Biochemist: The target is a SUI1 domain-containing protein from Dinophyceae: MDFAGFEGGGGFDKSDADSNKVHIRMQQRNGRKSWTTVAGFPESVRLPKTGTVLAVDFDKILRALKKTFKTNGVLIKDAEHGSVIQLQGDIRKEVAEFLIEVTAIITKDKVMVHGA

The starting nanobody, numbered sequentially, is: EVQLVESGGGTVQPGGSLRLSCEVSGTGFTIKSMGWDRQAPGKQRELVATIVGPVLALYADSVKGRFAISRDKDKNTVYLEMNNLKPEDTAVYYCDVDTKNILSGEDYHSWGQGTQVTVSS

In silico complex, binder last:
């Protein structure tokens, strides 16, 4: 499959109005421990030429994040919120950059880093 | 020139496992993606799994959770671990690779010769 023929405004945009975004938040468990969460990362992508829908391997993304940032992390699958990536520490900006540059299926304008 | 060597096909019983591999060789290109298509008799070729760049793995719904694609960065080799195989997985599996020529910048798409996977019911 020729991935170079993959067409879509600003990557894999779920909405023309940019209302569907990836949300990166910090959670504070106690005074010194924090978690970075990623919600809304695409569960699938659609190939524009064939209309084929392909599921995203979140486990591979999680493993790459843990290795890159030398931290612990889990994938939480929630019936209401889908797949949520949770990483130890406050690395919101670093994770945003990774998701944009390394996965290449979301653009900067689709990422919201909360609480900065 | 891009050359592809596929291996790992065979015959297994339902519920069995196989590991396909595809070694990509040659010079003068960068690899954009590596993946696997399959074609059952009388059916159209379909994309099964692909890995784009270093970390983005994508799967057809029919194999999600049963197949795992991986890439060995040192050897330009892509693997497909196929678990819990079903009779409907019977097909010829083709390695597929997208490359970019280093000098010209042109994109090329290459397929291997195919390897037969048979899941006997």
């Amino acid at each position: 499959m020729d991935f170079a023929g993959f067409e879509g405004g600003g990557g894999f945009d779920k909405s023309d109005a940019d209302s569907n975004k990836v949300h990166i938040r910090m959670q504070q468990r106690n005074g010194r421990k924090s978690w970075t969460t990623v919600a809304g990362f695409p569960e699938s992508v659609r190939l524009p030429k064939t209309g084929t829908v392909l599921a995203v391997d979140f486990d591979k993304i999680l493993r790459a994040l843990k290795k890159t940032f030398k931290t612990n992390g889990v994938l939480i699958k929630d019936a209401e919120h889908g797949s949520v990536i949770q990483l130890q520490g406050d690395i919101r900006k670093e994770v945003a950059e990774f998701l944009i540059e390394v996965t290449a299926i979301i653009t900067k304008d689709k990422v919201m880093v909360h609480g900065a | 020139e891009v050359q592809l060597v596929e291996s790992g096909g065979g015959t297994v019983q339902p519920g069995g496992s196989l590991r396909l591999s595809c070694e990509v060789s040659g010079t003068g290109f960068t690899i954009k993606s590596m993946g696997w298509d399959r074609q059952a008799p009388g059916k159209q070729r379909e994309l099964v799994a692909t890995i784009v760049g270093p970390v983005l793995a994508l799967y057809a719904d029919s194999v999600k959770g049963r197949f795992a694609i991986s890439r060995d960065k040192d050897k330009n080799t892509v693997y497909l671990e196929m678990n819990n195989l079903k009779p409907e997985d019977t097909a010829v599996y083709y390695c597929d690779v997208d490359t970019k020529n280093i000098l010209s910048g042109e994109d090329y798409h290459s397929w291997g010769q195919g390897t037969q996977v048979t899941v006997s019911s």

Structural biologist: All the structures and outcomes here are computed predictions, with none measured in an experiment.

Biochemist: The first trial is L56V/Y59S, in the binder's CDR2. Leu56 rests against target Ile105, while Tyr59 pairs backbones with target Ala55 and hydrogen-bonds to target Asp57. Is the variant predicted to hold on as well as before?

Structural biologist: No, far less well, and it has no reliable pose. Serine keeps the backbone groups but lacks the ring that lies against Asp57, and valine shortens a hydrophobic side chain. Either could matter. The starting design remains our template, the best so far.

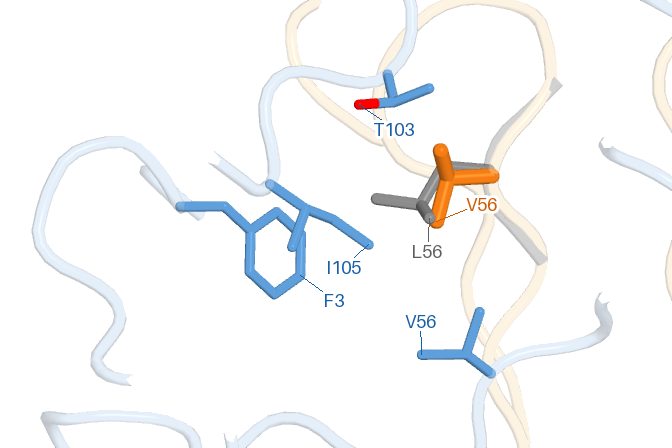
L56V near target Phe3, Val56, Thr103 and Ile105, with the old side chain gray, the new one orange and target residues blue. Dashes in these pictures mark polar contacts in a single prediction; the text follows the consensus of the predictions, so the two can differ.

Biochemist: Next is L56M/L58I. Binder Leu56 touches target Ile105, and Leu58 sits against target Phe3, Val45, Leu54 and Val56. Is this a predicted improvement or a regression?

Structural biologist: A large regression, with no dependable placement. Both replacements stay hydrophobic, so shape may be the issue. Isoleucine branches closer to the backbone than leucine, though methionine could also be responsible.

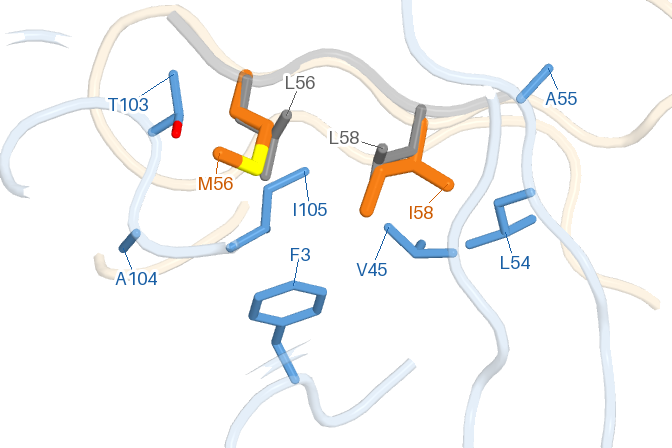
L56M/L58I overlaid on the template's pose, near target Phe3, Val45, Leu54 and Ile105.

Biochemist: In V52F/L56F, binder Val52 starts against target Phe3, and Leu56 against target Ile105. Is predicted binding better with these replacements?

Structural biologist: Yes, better, and this becomes the template. Phe52 now meets target Ala104, while Phe56 reaches target Phe41, Val56, Ile61, Thr103 and Ile105. Binder Val55 also gains target Ile61. The ring at 56 probably fills a hydrophobic hollow that leucine only borders, but the two replacements share the credit.

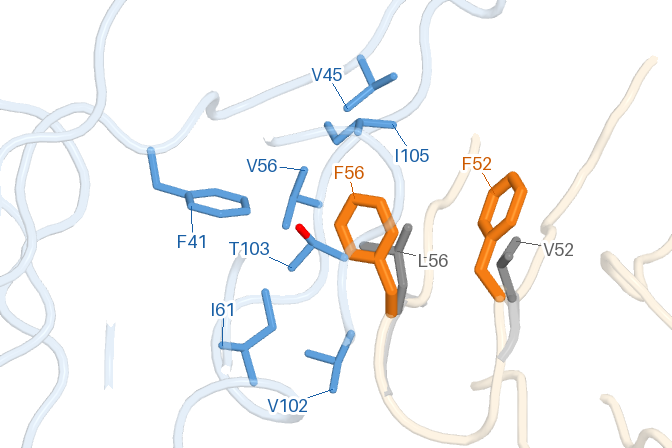
V52F/L56F with target Phe41, Val56, Ile61, Thr103 and Ile105.

Biochemist: Y59I/K100R changes binder Tyr59, the partner of target Ala55 and Asp57, and CDR3's Lys100, which has no regular contact. Does the modelled grip hold up?

Structural biologist: No, it is far weaker, and the pose is uncertain. Isoleucine offers neither a ring nor a side-chain hydrogen bond to Asp57, which could explain it. Arginine keeps the positive charge but cannot be ruled out.

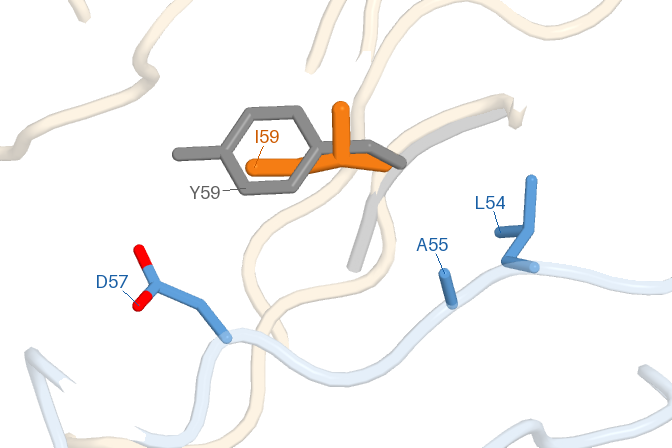
Y59I overlaid on the template's pose, beside target Leu54, Ala55 and Asp57.

Biochemist: G53K/K100R replaces binder Gly53 in CDR2 and Lys100, neither consistently touching the target. Does predicted binding improve or regress?

Structural biologist: It regresses sharply. Lys53 hydrogen-bonds to the backbone of target Glu101 and touches target Val102, and binder Ile69 gains a backbone hydrogen bond to target Lys60. Arg100 finds no partner, and binder Val55 loses target Ile61. The contacts hardly explain so large a drop, although the loop may need glycine's flexibility.

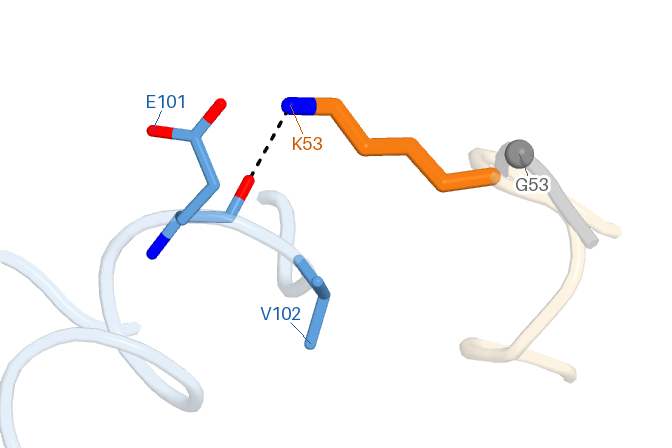
G53K beside target Glu101 and Val102.

Biochemist: With V55P/Y59S, binder Val55 starts against target Ile61, Ala64 and Val102, and Tyr59 against target Ala55 and Asp57. Is better binding expected?

Structural biologist: No, much worse, with no clear binding position. Proline restricts the backbone and might distort the loop where it meets the target's helices. The tyrosine is gone too, so the causes cannot be separated.

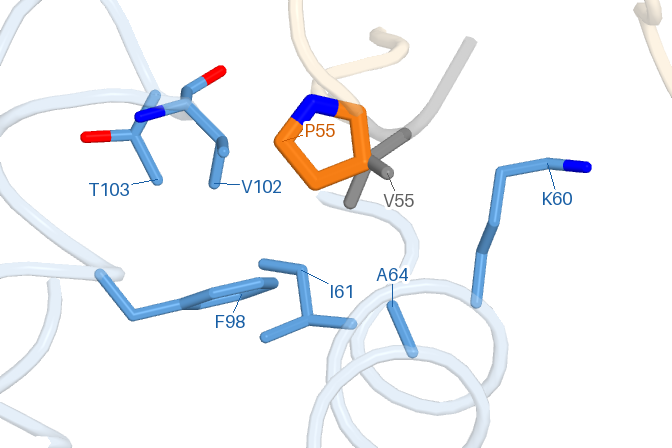
V55P overlaid on the template's pose, facing target Ile61, Ala64, Phe98 and Val102.

Biochemist: Then comes I51P/L58V. Binder Ile51 leans on target Lys60, and Leu58 on target Val45, Leu54 and Val56. Is the variant predicted to hold on as well?

Structural biologist: No, far less well, and its placement is unresolved. Proline removes a backbone NH and may disturb the strand entering CDR2. Valine may be too short for the hydrophobic patch on the target's strands.

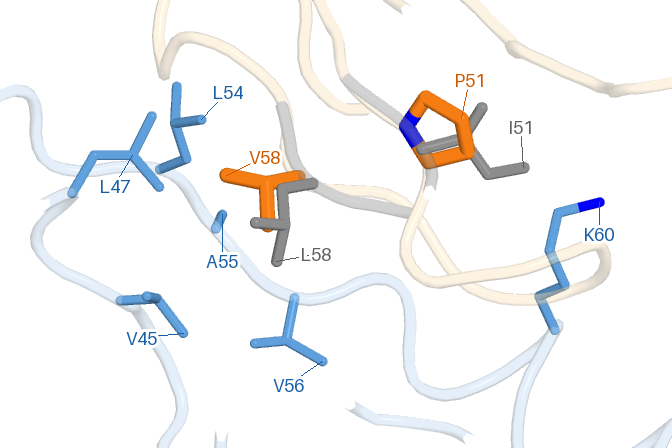
I51P/L58V overlaid on the template's pose, near target Val45, Leu54, Val56 and Lys60.

Biochemist: What about F56L/L58V? Binder Phe56 lies among target Phe41, Val56, Ile61, Thr103 and Ile105, with Leu58 on the neighboring strand patch. Is it a computed improvement or a regression?

Structural biologist: A large regression, without a trustworthy pose. Both side chains shrink, which probably leaves too little hydrophobic surface buried.

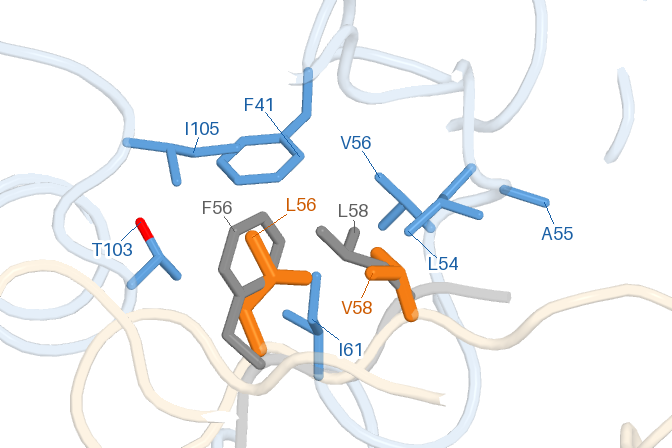
F56L/L58V with target Phe41, Leu54, Val56, Ile61 and Ile105.

Biochemist: T30I/F56L pairs a change at CDR1's Thr30, which has no lasting contact, with one at Phe56 in the target's hydrophobic hollow. Is predicted binding better?

Structural biologist: No, worse. Ile30 finds no partner, and Leu56 keeps only target Ile105. Binder Phe52 loses target Ala104, although binder Ala57 gains a contact with target Asp57. This supports a role for the ring at 56. The drop is smaller than with F56L/L58V, suggesting that shortening Leu58 carries its own cost.

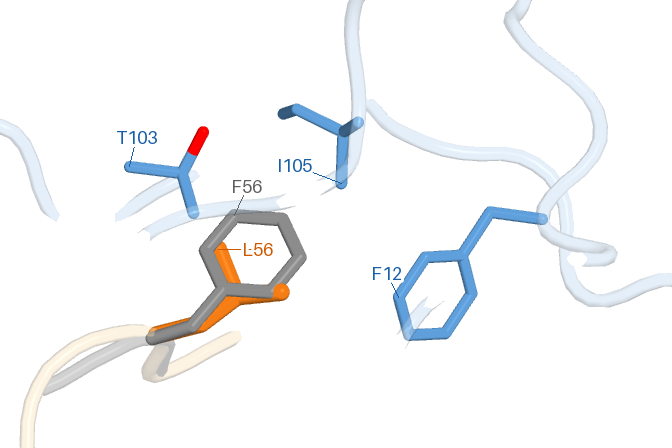
F56L near target Phe12, Thr103 and Ile105, with the template overlaid on the variant's pose.

Biochemist: Now V55D/A57F. Binder Val55 touches target Ile61, Ala64 and Val102. Binder Ala57 pairs backbones with target Asp57 and touches target Lys60. Does the predicted hold match the template's?

Structural biologist: No, it is far weaker, and no convincing pose emerges. Aspartate would put a charge against nonpolar helix surfaces, while phenylalanine may crowd the close backbone pairing.

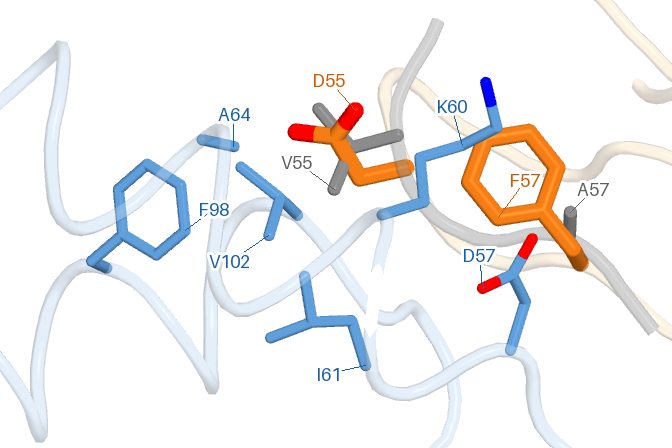
V55D/A57F overlaid on the template's pose, near target Asp57, Lys60, Ile61, Ala64 and Val102.

Biochemist: L58N/Y59F alters binder Leu58, against target Val45, Leu54 and Val56, and Tyr59, bonded to target Ala55 and Asp57. Is an improvement or a regression predicted?

Structural biologist: A steep regression, leaving the pose in doubt. Asparagine is near leucine's size but polar, probably a poor match for that patch. Phenylalanine retains the ring but loses the hydroxyl that can bond to Asp57.

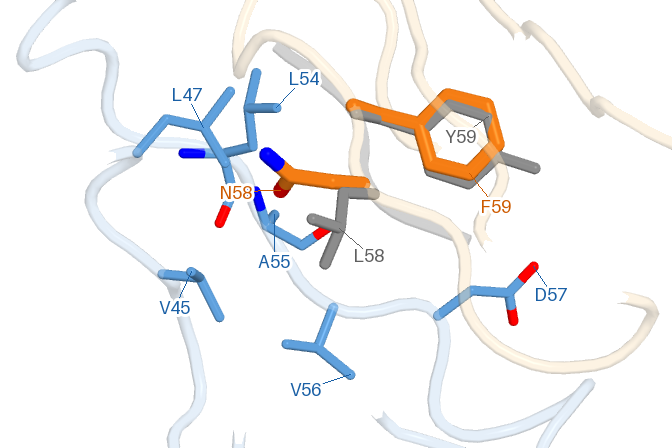
L58N/Y59F overlaid on the template's pose, beside target Val45, Leu54, Val56 and Asp57.

Biochemist: For V55S/Y59I, binder Val55 again starts on the target's helices, and Tyr59 at target Ala55 and Asp57. Does the binder do better in the prediction?

Structural biologist: No, far worse, and it cannot be placed with confidence. Small, polar serine would cover the helices poorly. However, Y59I also appears in an earlier large drop, so serine's share is unknown.

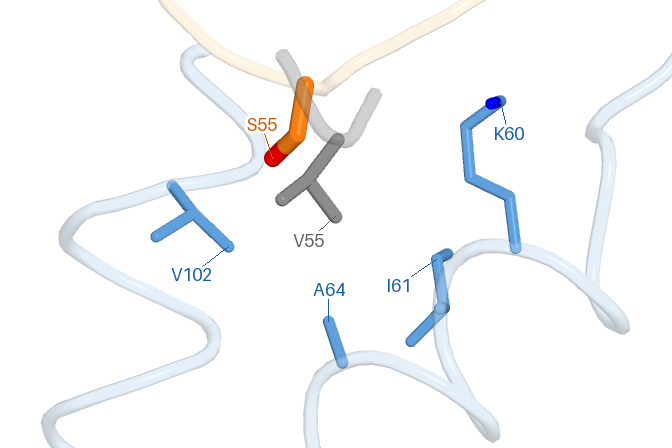
V55S overlaid on the template's pose, facing target Lys60, Ile61, Ala64 and Val102.

Biochemist: F56L/L58N changes binder Phe56, in the hollow by target Phe41 and Ile61, and Leu58, on target Val45, Leu54 and Val56. Is it expected to hold on as well?

Structural biologist: No, far less well, with no settled pose. The drop again exceeds that of T30I/F56L, so a polar group at 58 likely adds to the cost of losing the ring.

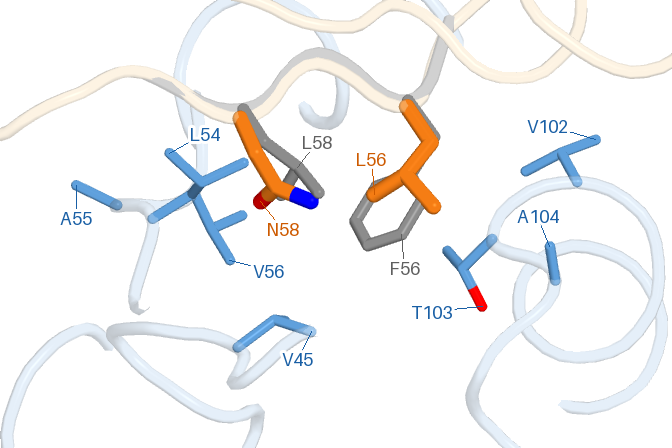
F56L/L58N overlaid on the template's pose, near target Val45, Leu54, Val56 and Thr103.

Biochemist: L58I/Y59L replaces binder Leu58 on that same strand patch and Tyr59 beside target Ala55 and Asp57. Is that a modelled improvement or a regression?

Structural biologist: A large regression, again without a reliable pose. Hydrophobicity alone seems insufficient here. The site may need leucine's particular shape at 58, tyrosine's ring and hydroxyl at 59, or both.

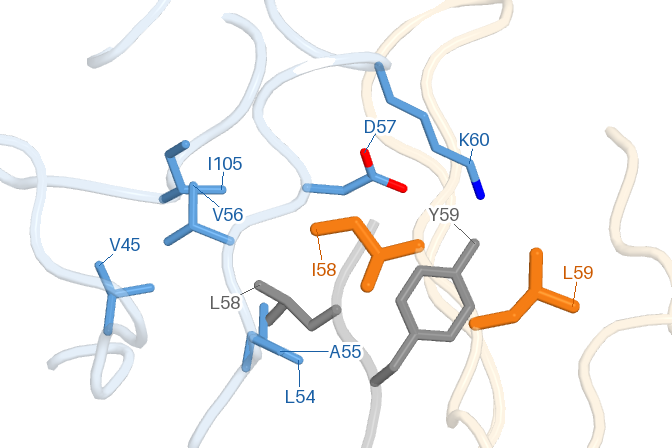
L58I/Y59L with target Val45, Leu54, Ala55, Val56 and Asp57.

Biochemist: D98G/Y108P is in CDR3, where neither Asp98 nor Tyr108 consistently touches the target in this template. Is predicted binding better?

Structural biologist: Yes, better, and this becomes the template. Neither new residue makes a steady contact. Instead, binder Asn101 hydrogen-bonds to the backbone of target Ala104, binder Phe56 also reaches Ala104, and binder Ile102 meets target Leu47. Glycine's freedom and proline's rigidity may together reposition the loop, though their separate effects are unknown.

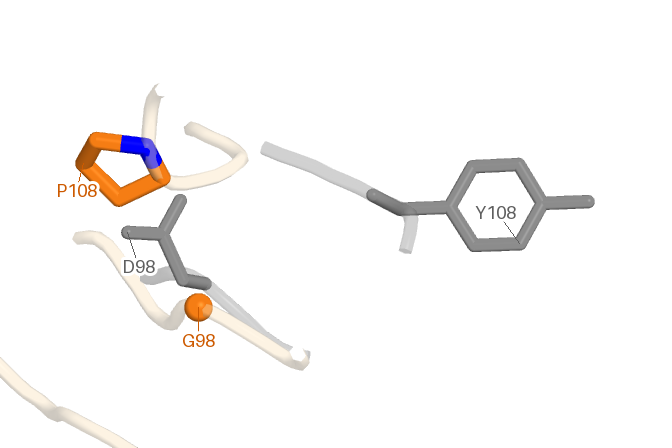
D98G/Y108P, with no target residue close enough to be drawn.

Biochemist: In K100R/G105E, binder Lys100 has no regular partner, and Gly105 just grazes target Pro48 and Lys49. Is the variant predicted to hold on as well?

Structural biologist: No, far less well. Arg100 remains without a partner, and Glu105 only brushes the same residues, despite the nearby positive lysine. The contacts do not explain the drop. Losing glycine might strain the loop, but every variant containing K100R fares badly, so either is suspect.

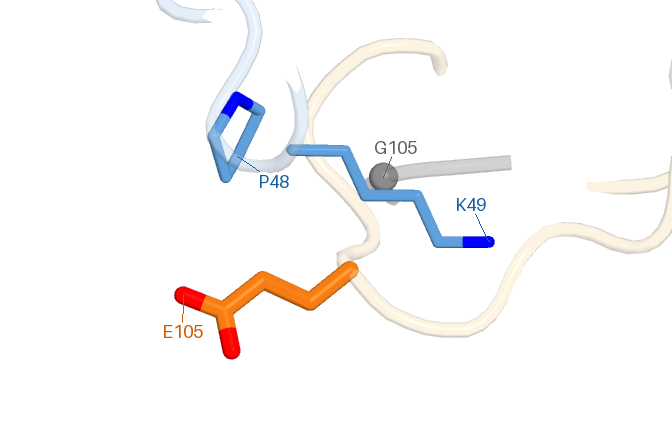
G105E beside target Pro48 and Lys49.

Biochemist: Which design is best overall?

Structural biologist: The one carrying V52F/L56F/D98G/Y108P. It is predicted to bind far better than the start, with moderate confidence in its interface. Its sequence is: EVQLVESGGGTVQPGGSLRLSCEVSGTGFTIKSMGWDRQAPGKQRELVATIFGPVFALYADSVKGRFAISRDKDKNTVYLEMNNLKPEDTAVYYCDVGTKNILSGEDPHSWGQGTQVTVSS

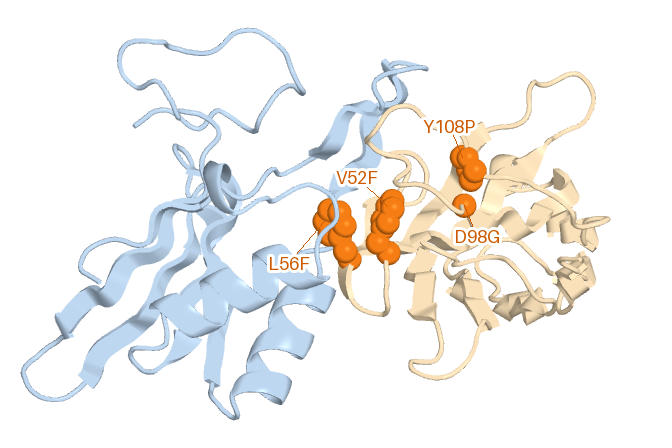
The final complex, with the target pale blue, the binder pale orange and side chains that differ from the start as orange spheres.

Biochemist: So what does this target want from a binder?

Structural biologist: The predictions favor a hydrophobic CDR2 held in place by backbone pairing. On the binder, that means a small nonpolar Val55 against the target's helices, an aromatic Phe56 in the hollow, and Leu58 on the strand patch. Compact Ala57 and Tyr59 pair with the backbones of target Asp57 and Ala55, with the tyrosine also bonding to Asp57. Ile51 and Phe52 add contacts with target Lys60 and Ala104.

In CDR3, they favor Gly98 with Pro108, which seem to help indirectly. Binder Asn101 bonds to target Ala104, Ile102 covers target Leu47, and Leu103 lies against target Val45 and Ile105.

They disfavor variants with polar residues at binder positions 55 or 58, smaller side chains at 56, bulk at 57, proline at 51 or 55, or any tested substitute for Leu58 or Tyr59. The same goes for those replacing Gly53, Lys100 or Gly105. Because every trial changes two residues, these warnings are firmer for the pairs than for any single replacement.